Interviewer: How does an antibody grip a site that mixes lysines and arginine, acidic side chains and hydrophobic patches, spread over helices and loops? That is the problem posed by this DUF3848 domain-containing protein from Fusobacterium.

The target sequence: MSKRKKNLEKVIQQCQKTLDRIDEELTKPEPKLTPYDIEMGNFDEVPRLILKEAKKQIKIMMQVLDKNEYMPDYIYPLIDSYLIDTELCDLLFETESIYKKYT

The starting Fv: VH: QVQLKESGPGLVAPSQSLSITCTVSGFSLEDFAVNWIRQPPGKGLEWLGMIRADGSTSYNSALKSRLSITKDNSKSQVFLKMNSLQTDDTARYYCARRTITLEDGEPEDYWGQGTLVTVSA VL: DIQMTQTTSSLSASLGDRVTISCRASHDIDDYLNWYQQKPDGTLKLLIYYAEFLVSGVPSRFSGSGSGTDYSLTISNLEQEDVATYFCQQIYDAVRTFGGGTKLEIK

Predicted structure:
């Protein structure tokens, strides 16, 4: 199996893992956050609005597989928040990192 | 439905500047890069440059000193400007967006029809 | 910039033949290579991406191979509709480059 095929499989596998985890999170009760709370980073869970946008972008990443043609931006609300230490947030950052590294 | 359409001047005199507009629909320029490619009559394809979602650009090194790619996200337009035209800049100019998938037959590349630009005295 | 060379500019073959079109990069491009088909009417179509992956809807008689700096497009069982010019393009570098093209004709 070529190096590139292995790398693309890594990207696809990571994207799918994160999509599955987002879907699992979306089955939970919706947190009571205002749009202001989300904008200002006043949250300790990844807001559902951010998760839905990330899901959309990760699907596009899997379709394009080229960081020069499509670059996600779903991580920027998470960078500007004090929400650092969740498993889901780690997956979201890792997925963006692997996409950038291997495409 | 994703579409791209080029609009250019047709005929241009040497030493003048070229301006071509690519109008896109069915996607946001805030999400995807747009590429510019040209093809002189009877010759091969030449990649000119791209503008990415964030507005950053990459250019063909041989043409970089004469090229500028910009966009207006609110108008869904990408602009190609090329200075100091010569007769060998005569070509069909395309804008394009890429989509590639490993599975299921999703769309491939999206290309405009291209616009012919003739540089003639 | 990475130079892409298709040394064969024109190729003539018979219906049913197996045809191989070569593309060489000036640098290792790690399989970041596309193959395009341009029909005589000017219509452009992506056939192969990342050196070996066939775009959905492209006939299975098309295949891509190679690694490093040397790449090939193979058309098995050549058909009349395959009359076209074929271009490789590297996508390893953000500054993309095309090969010069190989025009395929039927004898």
């Amino acid at each position: 199996m070529s190096k590139r095929k292995k790398n693309l499989e890594k990207v696809i596998q990571q994207c799918q893992k994160t999509l599955d985890r987002i879907d699992e999170e979306l089955t939970k009760p919706e947190p009571k956050l205002t749009p202001y709370d989300i904008e200002m980073g006043n949250f300790d869970e990844v807001p559902r609005l951010i998760l839905k946008e990330a899901k959309k972008q990760i699907k596009i990443m899997m379709q394009v597989l080229d960081k020069n043609e499509y670059m996600p931006d779903y991580i920027y609300p998470l960078i500007d928040s004090y929400l650092i230490d969740t498993e889901l947030c780690d997956l979201l950052f890792e997925t963006e990192s692997i996409y950038k590294k291997y495409t | 439905q994703v579409q791209l359409k080029e609009s250019g001047p047709g005929l241009v005199a040497p030493s003048q500047s070229l301006s071509i507009t690519c109008t896109v629909s069915g996607f946001s320029l805030e999400d995807f890069a747009v590429n510019w490619i040209r093809q002189p009559p009877g010759k091969g394809l030449e990649w000119l440059g791209m503008i990415r979602a964030d507005g950053s650009t990459s250019y063909n090194s041989a043409l970089k000193s004469r090229l500028s790619i910009t966009k207006d996200n609110s108008k869904s337009q990408v602009f190609l400007k090329m200075n100091s035209l010569q007769t060998d800049d005569t070509a069909r100019y395309y804008c394009a967006r890429r989509t590639i998938t490993l599975e299921d037959g999703e769309p491939e590349d999206y290309w405009g029809q291209g616009t012919l630009v003739t540089v003639s005295a | 910039d990475i130079q892409m060379t298709q040394t064969t500019s024109s190729l003539s073959a018979s219906l049913g033949d197996r045809v191989t079109i070569s593309c060489r990069a000036s640098h290792d491009i790690d399989d970041y290579l596309n193959w395009y088909q341009q029909k005589p009417d000017g219509t452009l179509k992506l056939l192969i991406y990342y050196a070996e992956f066939l775009v959905s809807g492209v006939p299975s008689r098309f295949s891509g191979s190679g690694s490093g700096t040397d790449y090939s497009l193979t058309i098995s069982n050549l058909e009349q509709e395959d009359v076209a010019t074929y271009f490789c393009q590297q996508i390893y570098d953000a500054v993309r480059t095309f090969g010069g093209g190989t025009k395929l004709e039927i004898k």

Designer: It has to satisfy charges and polar groups while covering nonpolar surface. Nothing here is measured in a lab: the structures are computed, and each effect is judged from the predicted interface. HC and LC mark the binder's heavy and light chains, each numbered sequentially. Every trial is compared with the incumbent, the best design so far.

Interviewer: How would binding shift with the replacement HC T99I?

Designer: It would probably not shift. This CDR-H3 threonine only grazes target Q63. Isoleucine rests against target Q63 and V64, but the added contact brings no predicted gain, so threonine stays.

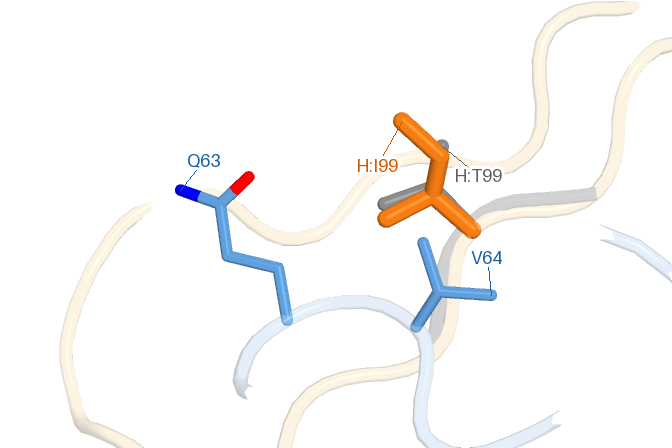
HC T99I near target Q63 and V64, with the old side chain gray, the new one orange and target residues blue. In every panel, a dashed line is a polar contact in that particular model; the text follows the consensus of the predictions, so the two can differ.

Interviewer: Is HC M50K worth pursuing?

Designer: No, it is predicted to bind far worse. The CDR-H2 methionine lies against target N68, while the lysine variant has no reliable docking position. A charge may be hard to accommodate in this packed spot.

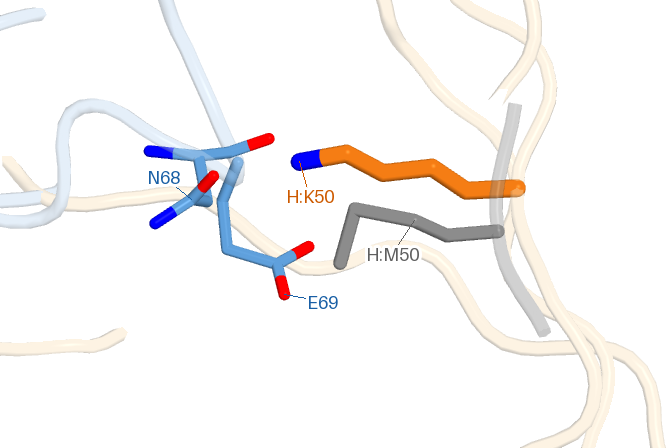
HC M50K laid onto the earlier pose, with target N68 and E69.

Interviewer: Does the binder do better with HC G105N?

Designer: Yes, predicted binding improves, making this the incumbent. Neither residue holds a steady target contact from this CDR-H3 position. Elsewhere, HC D31 gains a salt bridge to target K56 and packing on I60, and HC F32 moves from target Y70 to V64. HC A33 loses its backbone hydrogen bond to target E69, and HC M50 leaves target N68. Replacing flexible glycine may act indirectly, through loop shape.

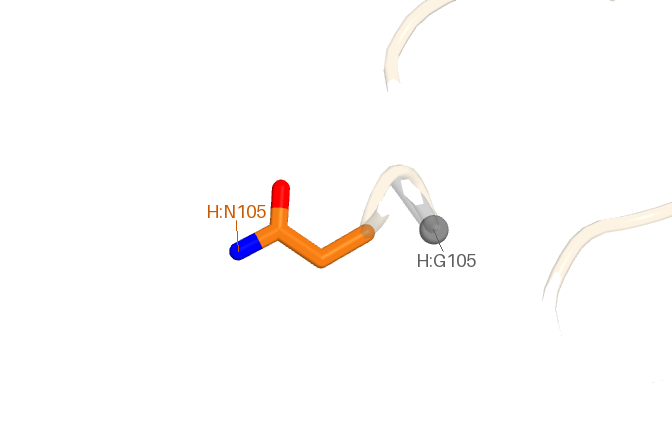
HC G105N, with the old binder laid onto the new pose.

Interviewer: Would HC T99Y compromise the hold?

Designer: Yes, probably severely. Threonine now sits against target Q63, and with tyrosine no dependable pose emerges. Since isoleucine was tolerated earlier, the aromatic ring may simply be too large.

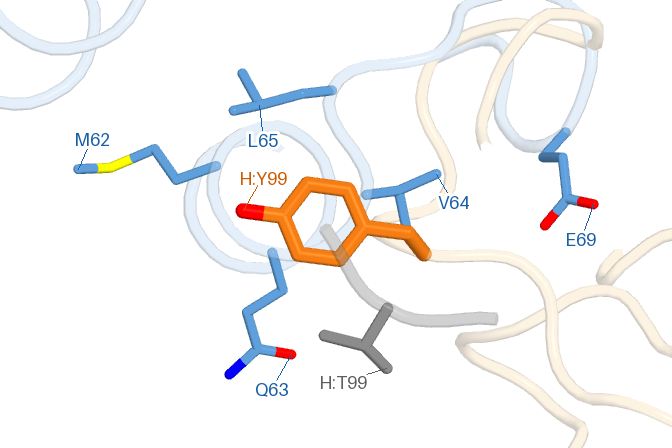
HC T99Y laid onto the earlier pose, with target M62, Q63, V64, L65 and E69.

Interviewer: Should I expect HC A33D + HC L102M + LC F53L to boost binding?

Designer: No, expect a steep decline, with no trustworthy pose. In the incumbent, HC A33 of CDR-H1 brushes target E69, HC L102 of CDR-H3 meets target L8, and LC F53 of CDR-L2 covers target R4, K5 and L8. Aspartate near E69 could be repelled, but the replacements cannot be judged separately.

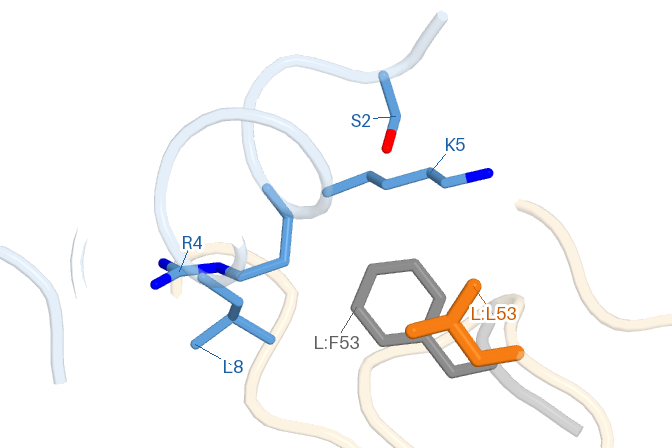
LC F53L laid onto the earlier pose, with target S2, R4, K5 and L8.

Interviewer: Can you tell me how binding shifts, if at all, with HC I100G?

Designer: It shifts sharply downward in the prediction. This CDR-H3 isoleucine makes a backbone-to-backbone hydrogen bond with target Q63. Glycine keeps no steady contact, and the binder docks differently. The branched side chain may hold the backbone in position for that bond.

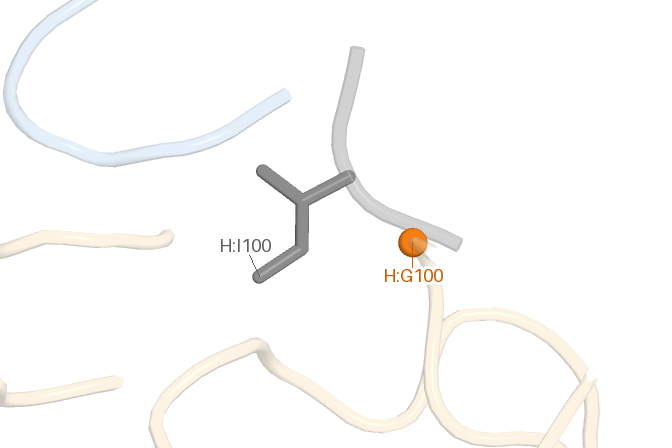
HC I100G, with the old binder laid onto the new pose.

Interviewer: What would LC Y50W do to binding?

Designer: It would likely weaken it greatly. The CDR-L2 tyrosine packs against target R4 and L8 and hydrogen-bonds to the L65 backbone. Tryptophan lies against target M1, K5 and E9 instead, and HC N35 and M50 lose target E69. The larger ring seems to unseat the binder.

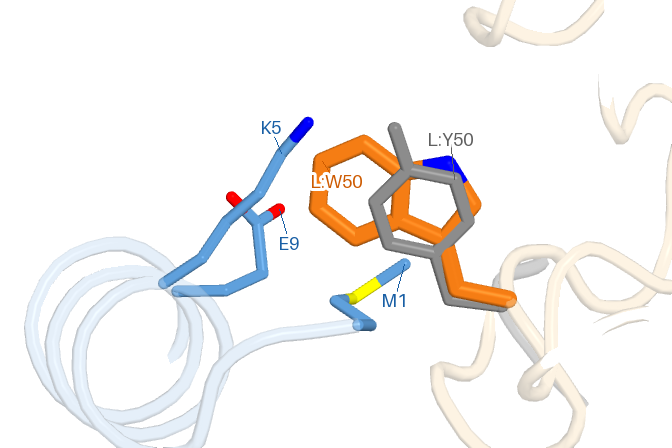
LC Y50W with target M1, K5 and E9, the old binder laid onto the new pose.

Interviewer: Is LC A94S worth pursuing for binding?

Designer: No, modelled binding is much worse. The CDR-L3 alanine nestles against target N68, and the serine variant cannot be placed with confidence. An added hydroxyl may fit poorly, though the contacts hardly explain so large a drop.

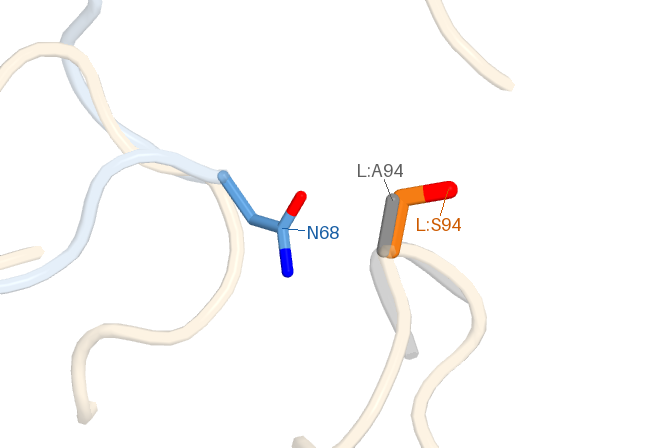
LC A94S laid onto the earlier pose, with target N68.

Interviewer: Does the binder bind better with HC L102M + LC D93T?

Designer: Yes, it is predicted to, and both enter the incumbent. At HC 102, leucine's contact with target L8 gives way to methionine's with I12. At LC 93, in CDR-L3, both residues merely skim target N68. Dropping a negative charge near an acidic target loop might help, but neither replacement is tested alone.

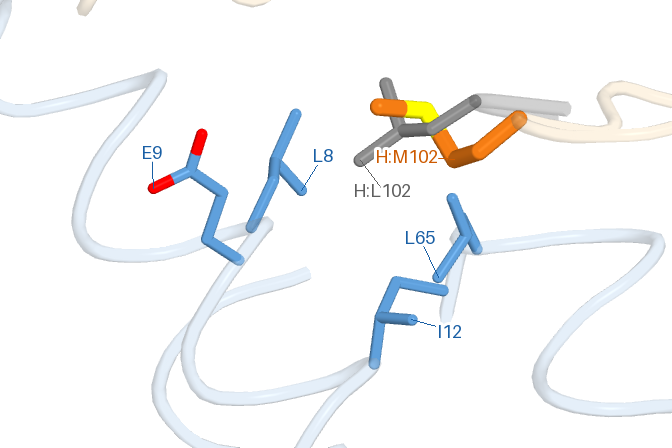
HC L102M with target L8, E9, I12 and L65.

Interviewer: Would HC M102L + HC E108K + LC F53E loosen the hold?

Designer: Unlikely; it would probably tighten, and this becomes the incumbent. LC F53 packs against target R4, K5 and L8, whereas glutamate touches S2 and K5 and hydrogen-bonds to the side chain and backbone of S2. An acid plausibly suits this lysine-rich end of the target. The restored HC L102 gives up target I12, and HC 108 in CDR-H3 has no steady contact either way.

HC T99 gains a hydrogen bond to the target Q63 backbone, and the HC N105 backbone gains one to target K5. HC R98 loses its salt bridge to target E69, and LC Y50 its bond to target L65. The credit belongs to the combination.

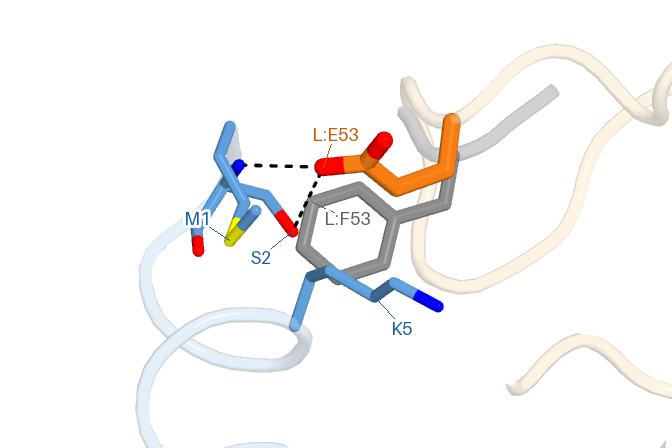
LC F53E with target M1, S2 and K5, the old binder laid onto the new pose.

Interviewer: Should I expect a boost from HC T99G + HC N105G + LC Y32G?

Designer: No, expect a large decline. HC T99 loses its bond to target Q63. HC N105, which by now hydrogen-bonds to target K5 and E9 and packs against I12, loses all steady contact. LC Y32 in CDR-L1 packs and hydrogen-bonds with target R4 and T103, while glycine scarcely reaches R4. The pose shifts, bringing HC D31 near the like charge of target D73. Any of these losses could contribute.

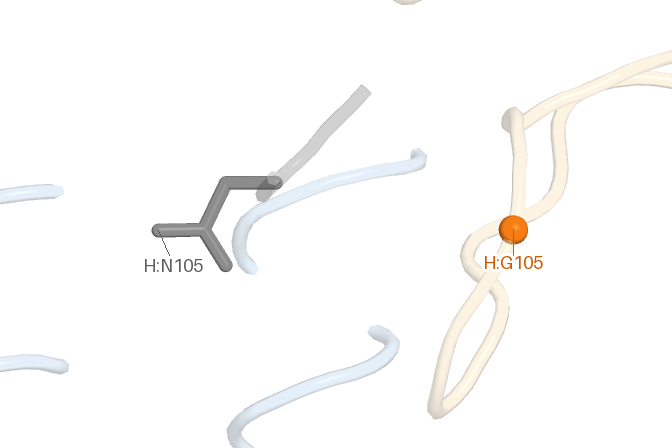
HC N105G, with the old binder laid onto the new pose.

Interviewer: Could you say how binding moves with HC A53M + HC T99L + LC Y50Q?

Designer: It moves far downward in the model. At HC 53 in CDR-H2, methionine rests on target Y70 as alanine does. HC L99 has no hydroxyl and loses the bond to target Q63, while LC Q50 keeps target R4 and K5 but drops L8. HC D31 and F32 also leave target I60. Lost hydrophobic packing may matter, but the causes are entangled.

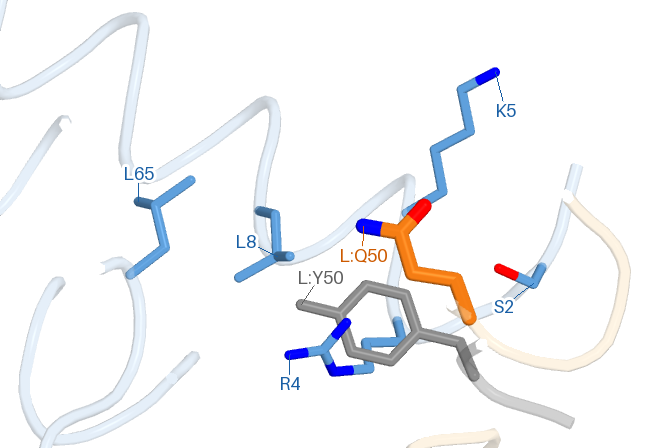
LC Y50Q with target S2, R4, K5, L8 and L65.

Interviewer: How would binding shift with LC I91N + LC A94Q?

Designer: It would likely weaken a great deal. Locally, little changes in CDR-L3: position 91 still grazes target D66 and N68, and 94 still meets N68. Farther off, HC F32 loses target I60, HC I100 its packing on target Q63, and HC N105 its bond to target K5. These more polar residues may disturb how the loops sit together.

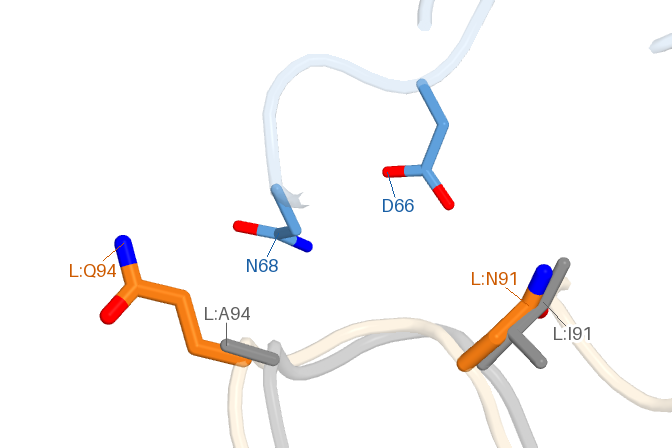
LC I91N + LC A94Q with target D66 and N68.

Interviewer: Is HC E106S worth pursuing?

Designer: Not for binding, which is predicted to stay about level. The CDR-H3 glutamate only brushes target K5, and serine has no steady contact. That nearby opposite charge apparently contributes little. The incumbent stands.

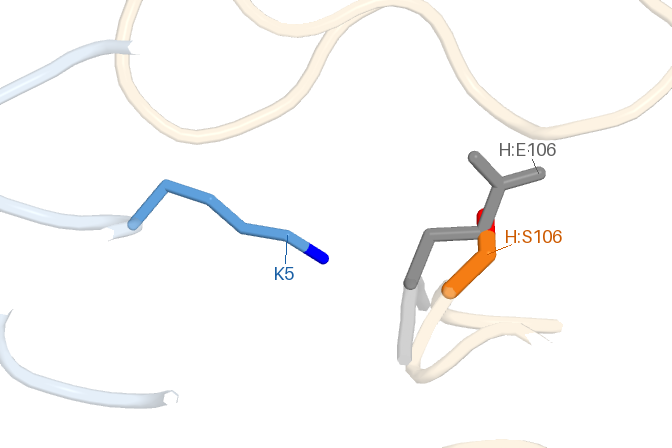
HC E106S with target K5.

Interviewer: Does HC D31F + LC Y32G give better binding?

Designer: No, the prediction is worse. In CDR-H1, phenylalanine adds packing on target K56 to aspartate's contact with I60, and elsewhere LC E53 gains a salt bridge to target K5. But LC G32 gives up tyrosine's grip on target R4 and T103, and HC F32 and N105 lose contacts too. The missing tyrosine is a plausible cause, though it is not isolated.

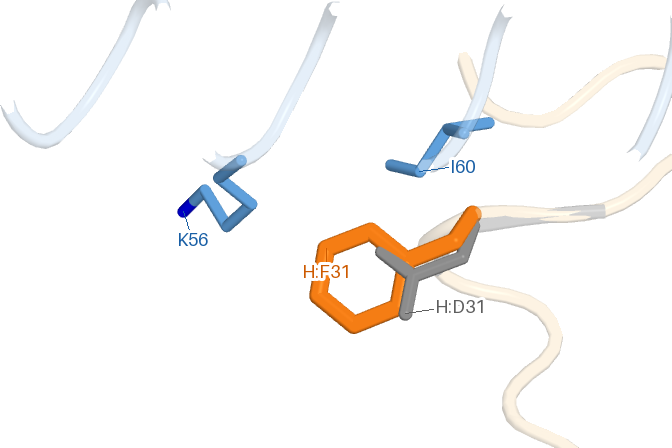
HC D31F with target K56 and I60.

Interviewer: Would HC I100V + LC Y32G + LC R96L compromise the hold?

Designer: Yes, very likely, and badly. HC I100 bonds to the target Q63 backbone and packs along Q63, V64 and L65, whereas valine meets only D66. LC G32 again barely reaches target R4. In CDR-L3, leucine forfeits the salt bridges from LC R96 to target D66 and E69. HC R98 picks up those acids, without rescuing the combination.

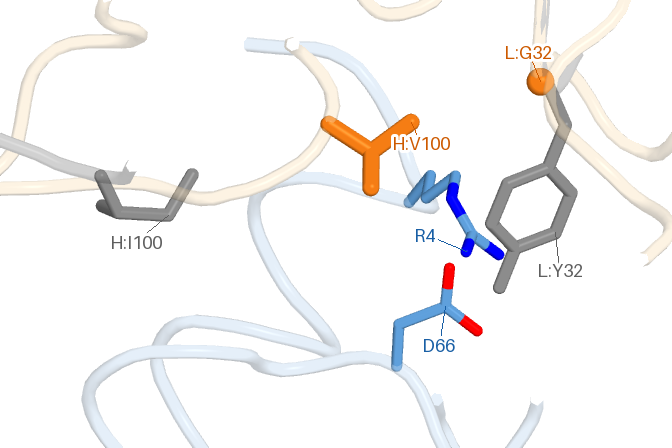
HC I100V + LC Y32G with target R4 and D66, the old binder laid onto the new pose.

Interviewer: Should I expect LC Y50R to strengthen binding?

Designer: No, expect a marked decline. Tyrosine covers target R4, K5 and L8. Arginine keeps L8 and bonds to the target Y102 backbone, but leaves both basic residues, perhaps through repulsion. HC T99 and I100 also lose contacts with target Q63. Taken with the tryptophan result, this suggests that tyrosine's particular size and shape matter.

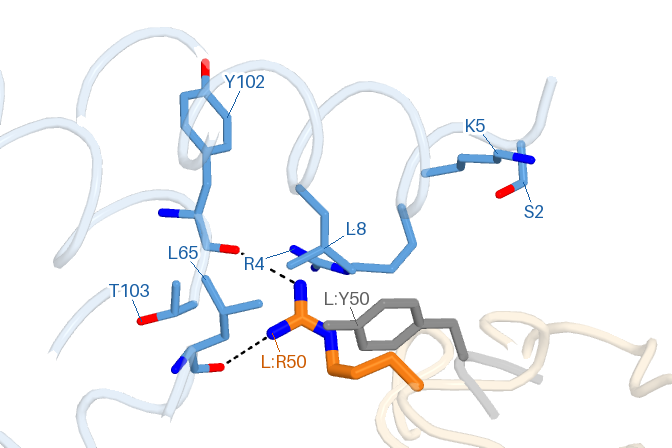
LC Y50R with target S2, R4, K5, L8, L65, Y102 and T103.

Interviewer: Can you tell me whether binding shifts with HC R97L + LC D30E?

Designer: It is not predicted to shift much, so neither is kept. HC R97 in CDR-H3 has only a glancing contact with target Q63 to lose. In CDR-L1, glutamate retains aspartate's salt bridge and backbone hydrogen bond to target R4, though not the bridge to K3. Keeping the charge may be enough.

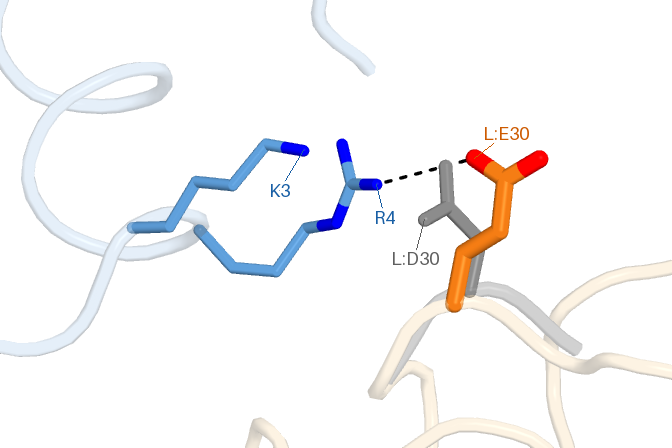
LC D30E with target K3 and R4.

Interviewer: Which design comes out best overall?

Designer: The one carrying HC G105N + HC E108K + LC F53E + LC D93T, with HC 102 back at leucine. Its interface is confidently modelled, and it is predicted to bind far better than the start.

Its sequence: VH: QVQLKESGPGLVAPSQSLSITCTVSGFSLEDFAVNWIRQPPGKGLEWLGMIRADGSTSYNSALKSRLSITKDNSKSQVFLKMNSLQTDDTARYYCARRTITLEDNEPKDYWGQGTLVTVSA VL: DIQMTQTTSSLSASLGDRVTISCRASHDIDDYLNWYQQKPDGTLKLLIYYAEELVSGVPSRFSGSGSGTDYSLTISNLEQEDVATYFCQQIYTAVRTFGGGTKLEIK

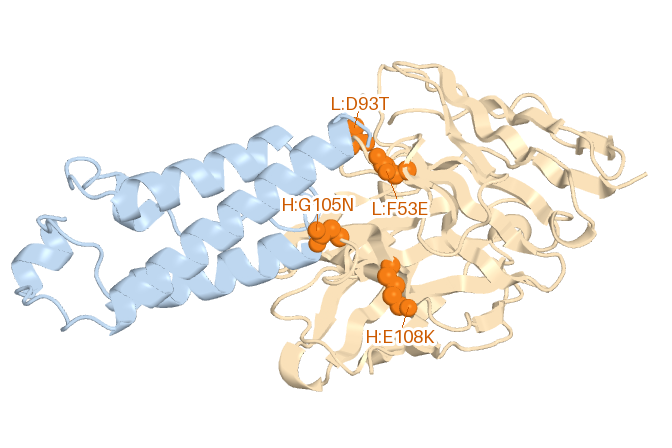
The whole final complex, target pale blue and binder pale orange, with side chains that differ from the start as orange spheres.

Interviewer: So what does this target want from a binder?

Designer: At the target's basic N-terminal end, the predictions favor acids at LC 30 and 53, tyrosines at LC 32 and 50, and asparagine at HC 105. Along target I60 to L65, they favor hydrophobic packing from HC F32 and I100, with threonine at HC 99, where the similarly branched isoleucine was once tolerated. At the target's acidic D66 to E69 loop, the favored design uses LC R96 for charge, HC N35 for hydrogen bonding, and HC M50 and a small LC A94 for packing. Several of these preferences rest on contacts or combined replacements alone.

The predictions argue against lysine at HC 50, tyrosine at HC 99, tryptophan or arginine at LC 50, polar residues at LC 94, and glycine in place of the side chains that carry the interface.